The binder covers a varied surface on protein canopy homolog 2 isoform X4 from Myxocyprinus asiaticus. One side consists of strands and loops that offer exposed backbone and several hydrophobic side chains, while the other is helical and rich in acidic residues. The starting design is a 64-residue minibinder whose first helix lies against the strands and loops and whose second reaches across to the acidic helices.

Target sequence: MNRTPSCRALVDEMEWAISQIDPKKIIQTGSFRINPDGSQSVREVPFARSEGHLLELMEEVCEKMKDYGERVDPTTNRKTYVRHTSRDGTAMDLSDVAFDSRVNSSLKFACETIVEQHEDEIIEFFAHETDNVKDKLCSKRTADENTLRDHEEGLHQDVD

Starting binder sequence: MEQTREEAFRELRAFLERFRRAVEEAEENPDEDEEEQLQRILDRGIAFKNQVLVFKRKLRKLRR

Predicted structure:
Amino acid sequence: MNRTPSCRALVDEMEWAISQIDPKKIIQTGSFRINPDGSQSVREVPFARSEGHLLELMEEVCEKMKDYGERVDPTTNRKTYVRHTSRDGTAMDLSDVAFDSRVNSSLKFACETIVEQHEDEIIEFFAHETDNVKDKLCSKRTADENTLRDHEEGLHQDVD
Amino acid sequence: MEQTREEAFRELRAFLERFRRAVEEAEENPDEDEEEQLQRILDRGIAFKNQVLVFKRKLRKLRR
């Protein structure tokens, strides 16, 4: 498996947080235009996707990694990572999921590294409602960069 | 570049001023719709906070 679970969880948590905000809520951004009459026009964007709000989410999103457990497919030995609570309140079958603080810490560290290294790209993707953000952000270039190897040794894709 | 420290502060102050004015207008016009006044204050406060985060990022980029 060539994807990093931390990157995919990061994208899932960002998309969820954005989706919880009224899409009609707008905010003025830091870009100003000077109109011919001398007055200022300020760009307005959806609050949920504004640069400042995305920056705020990015400061908080990696804490969400504490909510994840590890599921190992008994047939393939592939590891997947799942939340211990559902988004919609429905019951979840967690009998095959292990919760381990070391896994959570590795996911969090990898998440923080991705956010730090790819800040501009993350902001661009979520500000513009980019499709397939997981594929574009969590590809080989992002997921396989050396930072994941140093801290996610226990999160190795042990599958073939 | 304007992406300079001076321009970043100028942008930040513009949002601070809009927030301040919303507070002053609410204080000066107690007979107006209080709910709308409070909502305006909140909206401008959120915009200011949002801009502080943008400002912090701009300054970080200038240091590299």

All structures and outcomes here are computed predictions, not laboratory measurements. Each step makes substitutions in the parent sequence, meaning the best binder so far, and is judged against it.

## Step 1: Arg60His/Lys61Arg

Near the end of helix 2, binder Arg60 and Lys61 form salt bridges with target Glu119 and Asp120, respectively. The prediction flags Arg60His/Lys61Arg as a possible affinity loss. The variant cannot be placed confidently on the target. Histidine, shorter and mostly neutral, may be unable to keep the bridge, but the two substitutions cannot be judged separately.

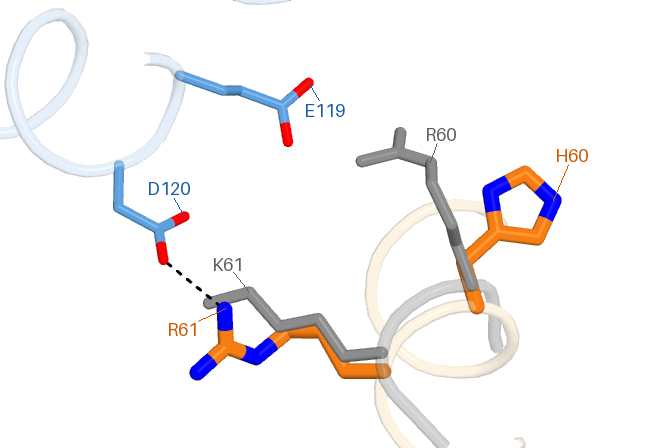
Arg60His and Lys61Arg beside target Glu119 and Asp120, with old side chains gray, new ones orange and target residues blue. These views use one predicted model apiece and draw its polar contacts as dashes; a bond that most other predictions lack is treated as absent in the text.

## Step 2: Lys49Met

Lys49, on binder helix 2, pairs with target Glu56. Given Lys49Met, the variant is expected to fall short of the parent sequence in binding. Methionine finds no lasting contact, probably because it has similar reach but no charge to attract the carboxylate.

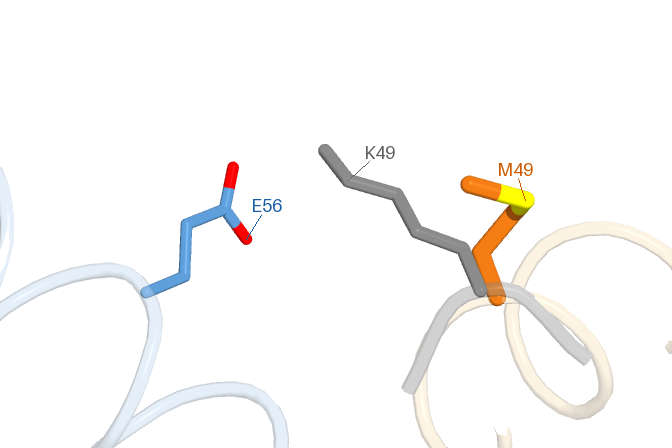
Lys49Met beside target Glu56.

## Step 3: Ile46Phe

Binder Ile46, also on helix 2, rests against target Phe47. The Ile46Phe variant's predicted binding underperforms that of the parent sequence. The new ring lies against target Lys25 instead, which suggests it does not fit the hydrophobic spot that isoleucine occupies.

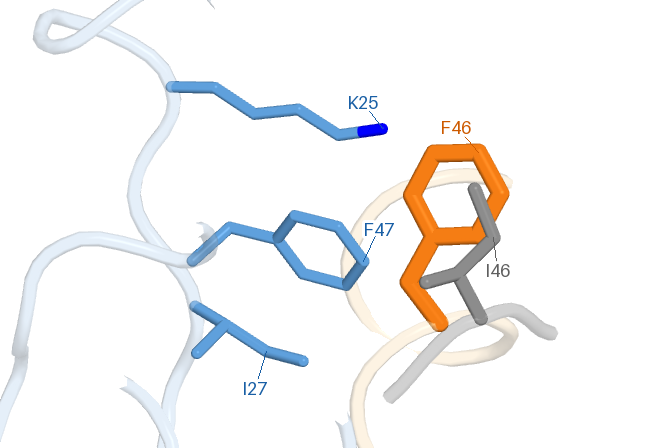
Ile46Phe with target Lys25, Ile27 and Phe47.

## Step 4: Arg57Val/Arg60Met

On helix 2, binder Arg57 bridges to target Glu51, Glu119 and Asp120 and leans on Leu55 and Ile123, while binder Arg60 shares Glu119. Arg57Val/Arg60Met is flagged for a large predicted affinity loss. No reliable binding arrangement emerges. Removing both positive charges likely leaves the acidic cluster short of partners, though each substitution's share is unknown.

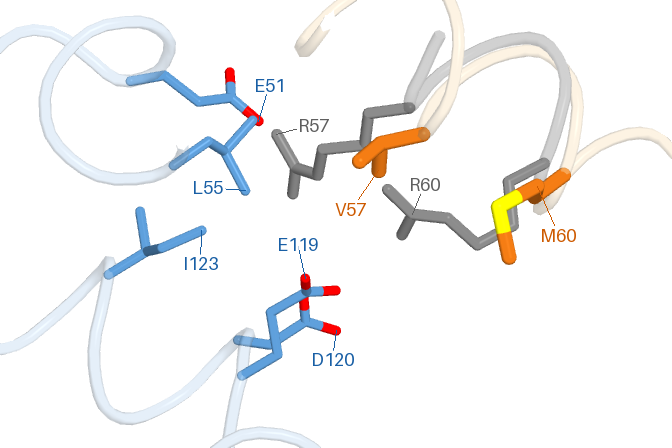
Arg57Val and Arg60Met with target Glu51, Leu55, Glu119, Asp120 and Ile123.

## Step 5: Leu38Phe/Asn50Asp

In binder helix 2, Leu38 makes no consistent target contact, and Asn50 sits against target Ile27 and Gly52. With Leu38Phe/Asn50Asp, binding is expected to be weaker than the parent's. Phe38 stays off the interface, while Asp50 keeps both contacts and adds hydrogen bonds to target Ser50 and the backbone of Gly52 and His53. Partly burying a negative charge near an acidic helix may cost more than those bonds repay, or Phe38 may disturb the binder itself.

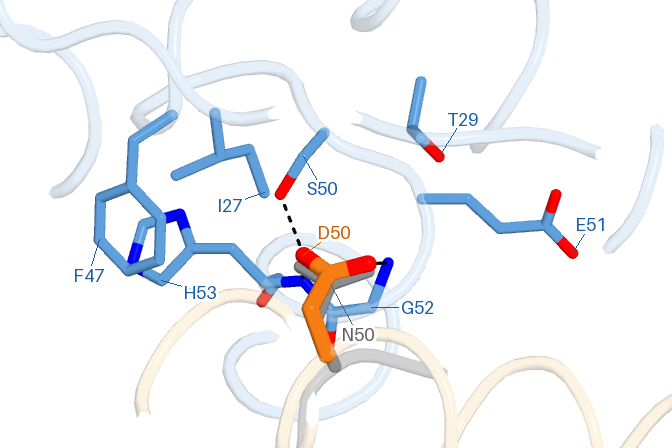
Asn50Asp with target Ile27, Ser50, Gly52, His53 and nearby residues.

## Step 6: Arg18Glu/Arg60Phe

Binder Arg18, on helix 1, hydrogen-bonds to target Gln28 and touches Phe32; binder Arg60 pairs with target Glu119. In modelled binding, Arg18Glu/Arg60Phe trails the parent sequence. Its position on the target is too uncertain to assign contacts. Making the binder more negative plausibly hurts against this acidic target, but either substitution could be responsible.

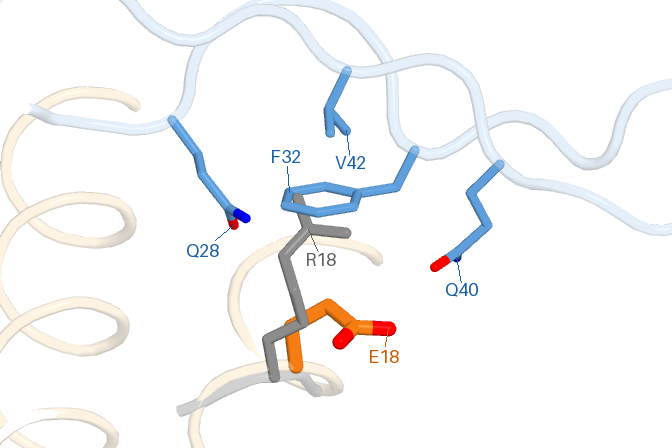
Arg18Glu with target Gln28, Phe32, Gln40 and Val42.

## Step 7: Glu11Leu

Glu11, on binder helix 1, has no stable partner on the target. Glu11Leu draws a computed flag for possible affinity loss. Leucine reaches target Gly30 and Phe32, but binder Arg18 loses its own contact with Phe32, so the new packing may displace a more useful interaction. The starting design remains the parent sequence.

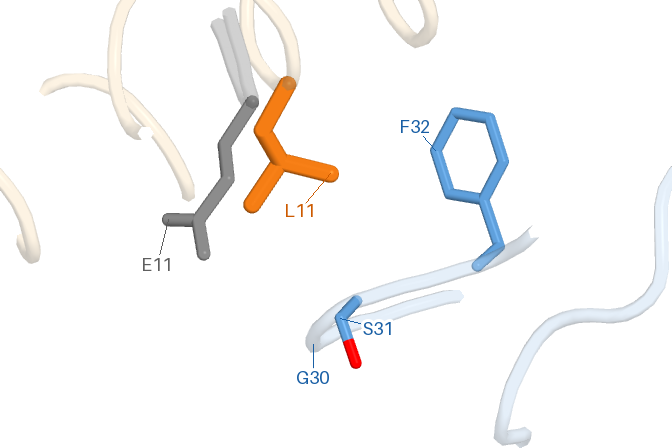
Glu11Leu with target Gly30, Ser31 and Phe32.

## Step 8: Asn50Leu

Binder Asn50 touches target Ile27 and Gly52. Given Asn50Leu, the variant is expected to surpass the parent sequence in binding, and the substitution is carried forward. Leucine nestles against target Phe47, Gly52, His53 and Glu56, probably burying this patch more favorably than a polar amide can. Helix 1 also adjusts: binder Arg18 gains target Val42 and a hydrogen bond to the Thr29 backbone, while binder Ala14, Phe15 and Arg18 leave target Phe32.

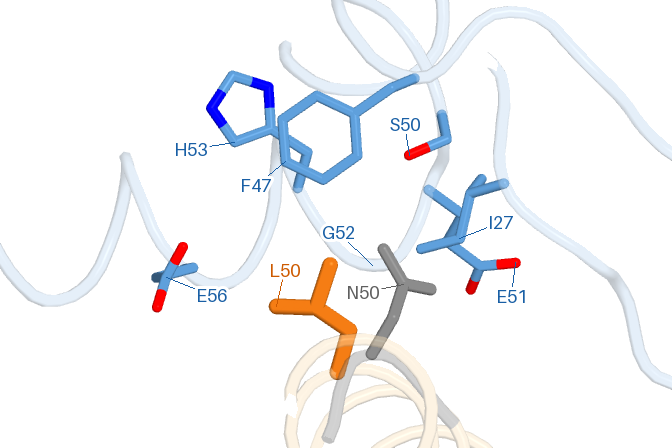
Asn50Leu with target Phe47, Gly52, His53, Glu56 and nearby residues.

## Step 9: Phe15Gln/Lys56Arg

Binder Phe15, on helix 1, lies along target Gln28, Thr29 and Gly30, and binder Lys56, on helix 2, pairs with target Glu59. The Phe15Gln/Lys56Arg variant's predicted binding outperforms the parent's, so both substitutions join Leu50 in the parent sequence.

Gln15 hydrogen-bonds to the target Gln28 backbone and still touches Gly30, while Arg56 keeps the salt bridge. Binder Glu11 now meets target Gly30, and binder Gln51 bonds to that glycine's backbone. A slimmer, polar residue may suit this exposed backbone, but the gain cannot be assigned to either substitution alone.

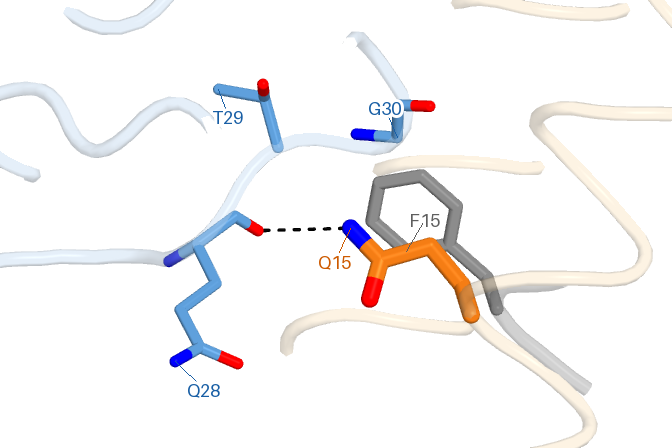
Phe15Gln with target Gln28, Thr29 and Gly30.

## Step 10: Leu50Asn/Arg56Lys

Binder Leu50 covers the patch around target Phe47 and Gly52, and binder Arg56 bridges to target Glu59. The double reversion Leu50Asn/Arg56Lys is flagged as a predicted affinity loss. Asn50 touches only Gly52, and Lys56 holds no steady contact. Binder Asp43 gains a salt bridge to target Lys25, but binder Arg18 and Ala47 lose target Val42 and Ile27, respectively. Reduced packing at position 50 is a likely contributor, consistent with step 8.

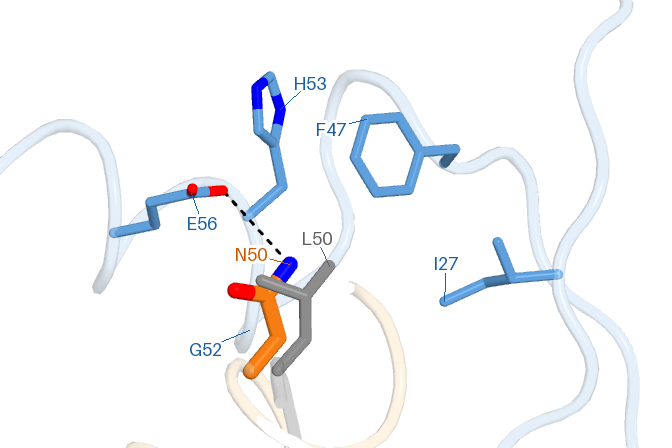
Leu50Asn with target Ile27, Phe47, Gly52, His53 and Glu56.

## Step 11: Glu11His

Binder Glu11 now rests on target Gly30 and Ser31. With Glu11His, the variant is expected to bind less well than the parent sequence. Histidine touches the same residues, so the contacts do not explain the decline.

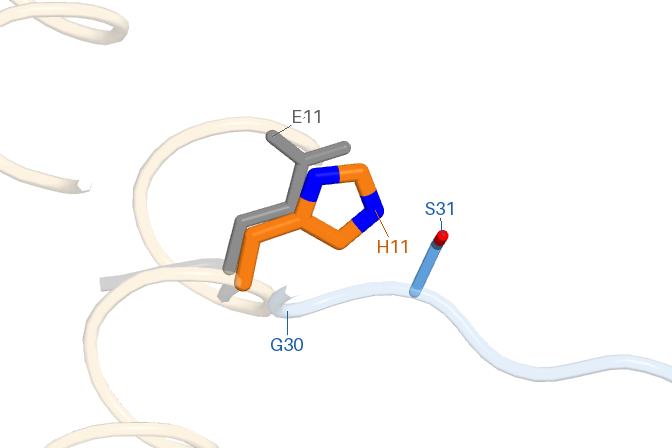
Glu11His beside target Gly30 and Ser31.

## Step 12: Gln15Tyr/Asp31Gly

Binder Gln15 bonds to the target Gln28 backbone and touches Gly30, while Asp31 lies in a binder loop off the interface. The Gln15Tyr/Asp31Gly variant's modelled binding roughly parallels that of the parent sequence, which is retained. Tyrosine lies on target Thr29 and Gly30 and bonds to the Gly30 backbone, as binder Glu11 and Gln51 lose their contacts with that glycine. Binder Gly31 remains uninvolved. The gains and losses may simply cancel.

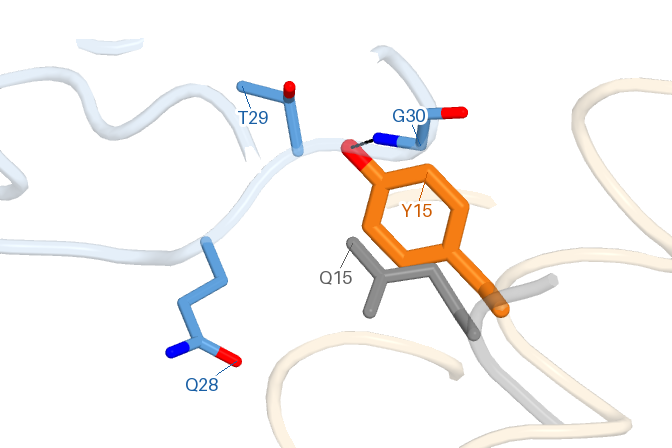
Gln15Tyr with target Gln28, Thr29 and Gly30.

## Step 13: Leu53Phe/Lys61Gly

On helix 2, binder Leu53 contacts target Leu55 and Glu56, and binder Lys61 pairs with target Asp120. The prediction flags a possible affinity loss for Leu53Phe/Lys61Gly. Phe53 keeps leucine's contacts and adds target Glu59, but Gly61 has no partner, and binder Arg60 loses its bridge to target Glu119. Glycine may loosen the helix end, or the bulkier ring may shift it away.

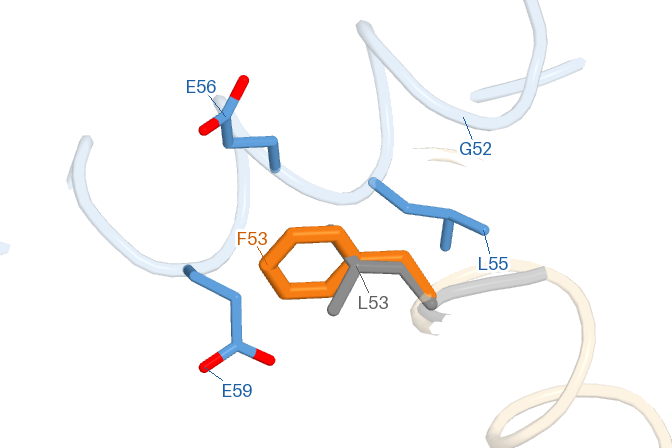
Leu53Phe with target Gly52, Leu55, Glu56 and Glu59.

## Step 14: Arg18Gln/Arg60Ile

Binder Arg18 bonds to the target Thr29 backbone and leans on Val42, while binder Arg60 bridges to target Glu119. Given Arg18Gln/Arg60Ile, binding is expected to fall far short of the parent's. Gln18 only grazes Val42, and Ile60 finds no stable contact. Weakening both ends of the interface at once may explain the size of the drop.

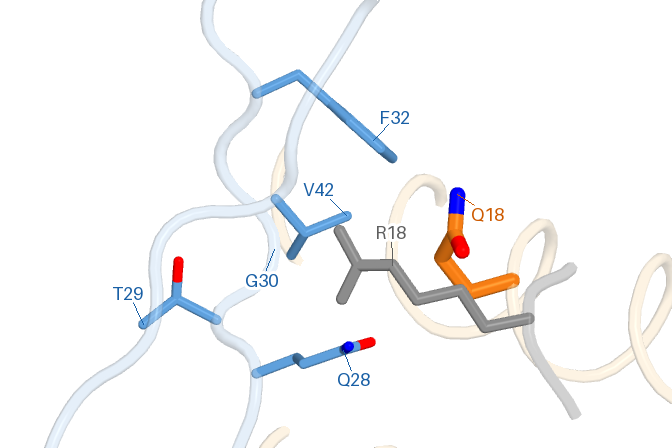
Arg18Gln with target Gln28, Thr29, Gly30, Phe32 and Val42.

## Step 15: Arg18Lys

Binder Arg18, which contacts target Thr29 and Val42, here changes alone and keeps its charge. Arg18Lys underperforms the parent sequence in predicted binding. Lysine preserves both contacts, but binder Gln51 loses its hydrogen bond to the target Gly30 backbone. Arginine's broad guanidinium group may hold this loop in a way that charge alone cannot.

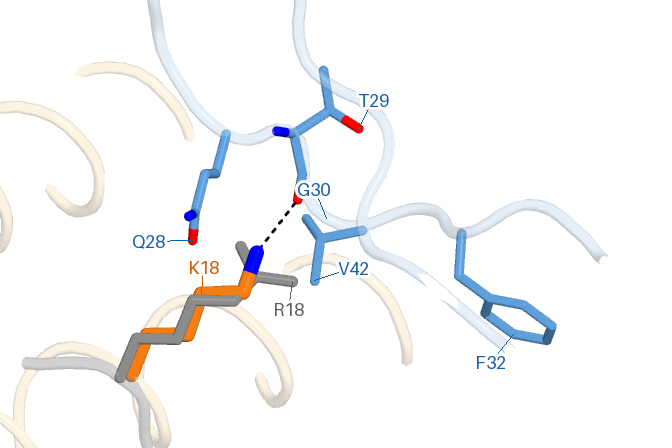
Arg18Lys with target Gln28, Thr29, Gly30, Phe32 and Val42.

## Step 16: Arg44Glu/Leu50Asn

On helix 2, binder Arg44 just brushes target Gln28, and binder Leu50 covers target Phe47, Gly52, His53 and Glu56. Arg44Glu/Leu50Asn is flagged for a large computed affinity loss. Glu44 makes no lasting contact, and Asn50 again keeps only Gly52. The drop is larger than in step 10, hinting that charge reversal adds to the cost of losing leucine, although Arg44Glu is never tested alone.

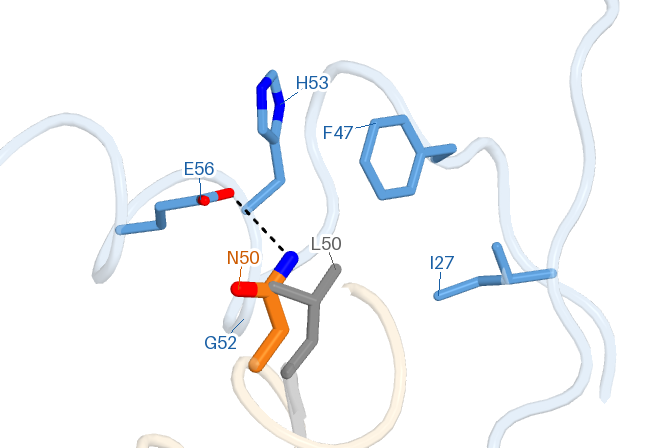
Leu50Asn among target Ile27, Phe47, Gly52, His53 and Glu56.

## The resulting design

The best design comes from step 9 and carries Phe15Gln/Asn50Leu/Lys56Arg. It is predicted to bind far better than the starting design, with moderate confidence in the modelled interface.

Final binder sequence: MEQTREEAFRELRAQLERFRRAVEEAEENPDEDEEEQLQRILDRGIAFKLQVLVFRRKLRKLRR

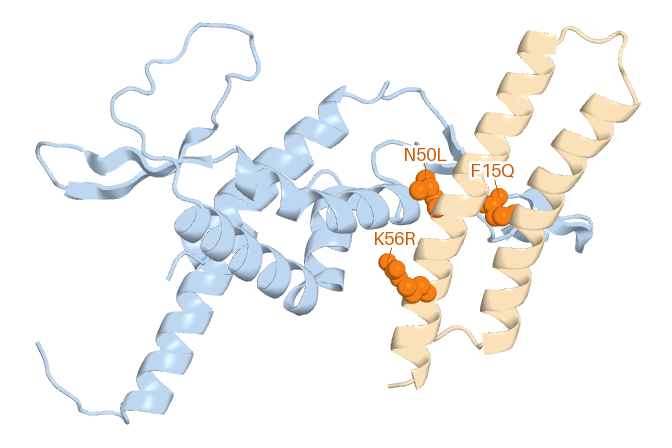
The final complex, with the target pale blue, the binder pale orange and the side chains changed by Phe15Gln/Asn50Leu/Lys56Arg as orange spheres.

## What the target asks of a binder

The predictions favor a hydrophobic center on binder helix 2. Leucine at position 50, against target Phe47 and Gly52, is the only gain traced to a single substitution, and binder Ala47, Leu53 and Val54 pack around it. Positive side chains are favored along the same helix: Lys49 for target Glu56, Arg56 for target Glu59, and Arg57, Arg60 and Lys61 for the target cluster of Glu51, Glu119 and Asp120. Among these, only position 49 is tested alone.

Along the target backbone from Gln28 to Gly30, the predictions favor hydrogen-bond donors, supplied by binder Gln15, Arg18 and Gln51. Tyrosine appears tolerated at position 15, whereas arginine is preferred over lysine at 18, and glutamate over leucine or histidine at 11.

The predictions argue against phenylalanine at binder position 46, asparagine at 50, and variants that strip positive charge or add acidic residues facing the target. Extra contacts alone are a poor guide, since several variants gain them and are still predicted to bind less well.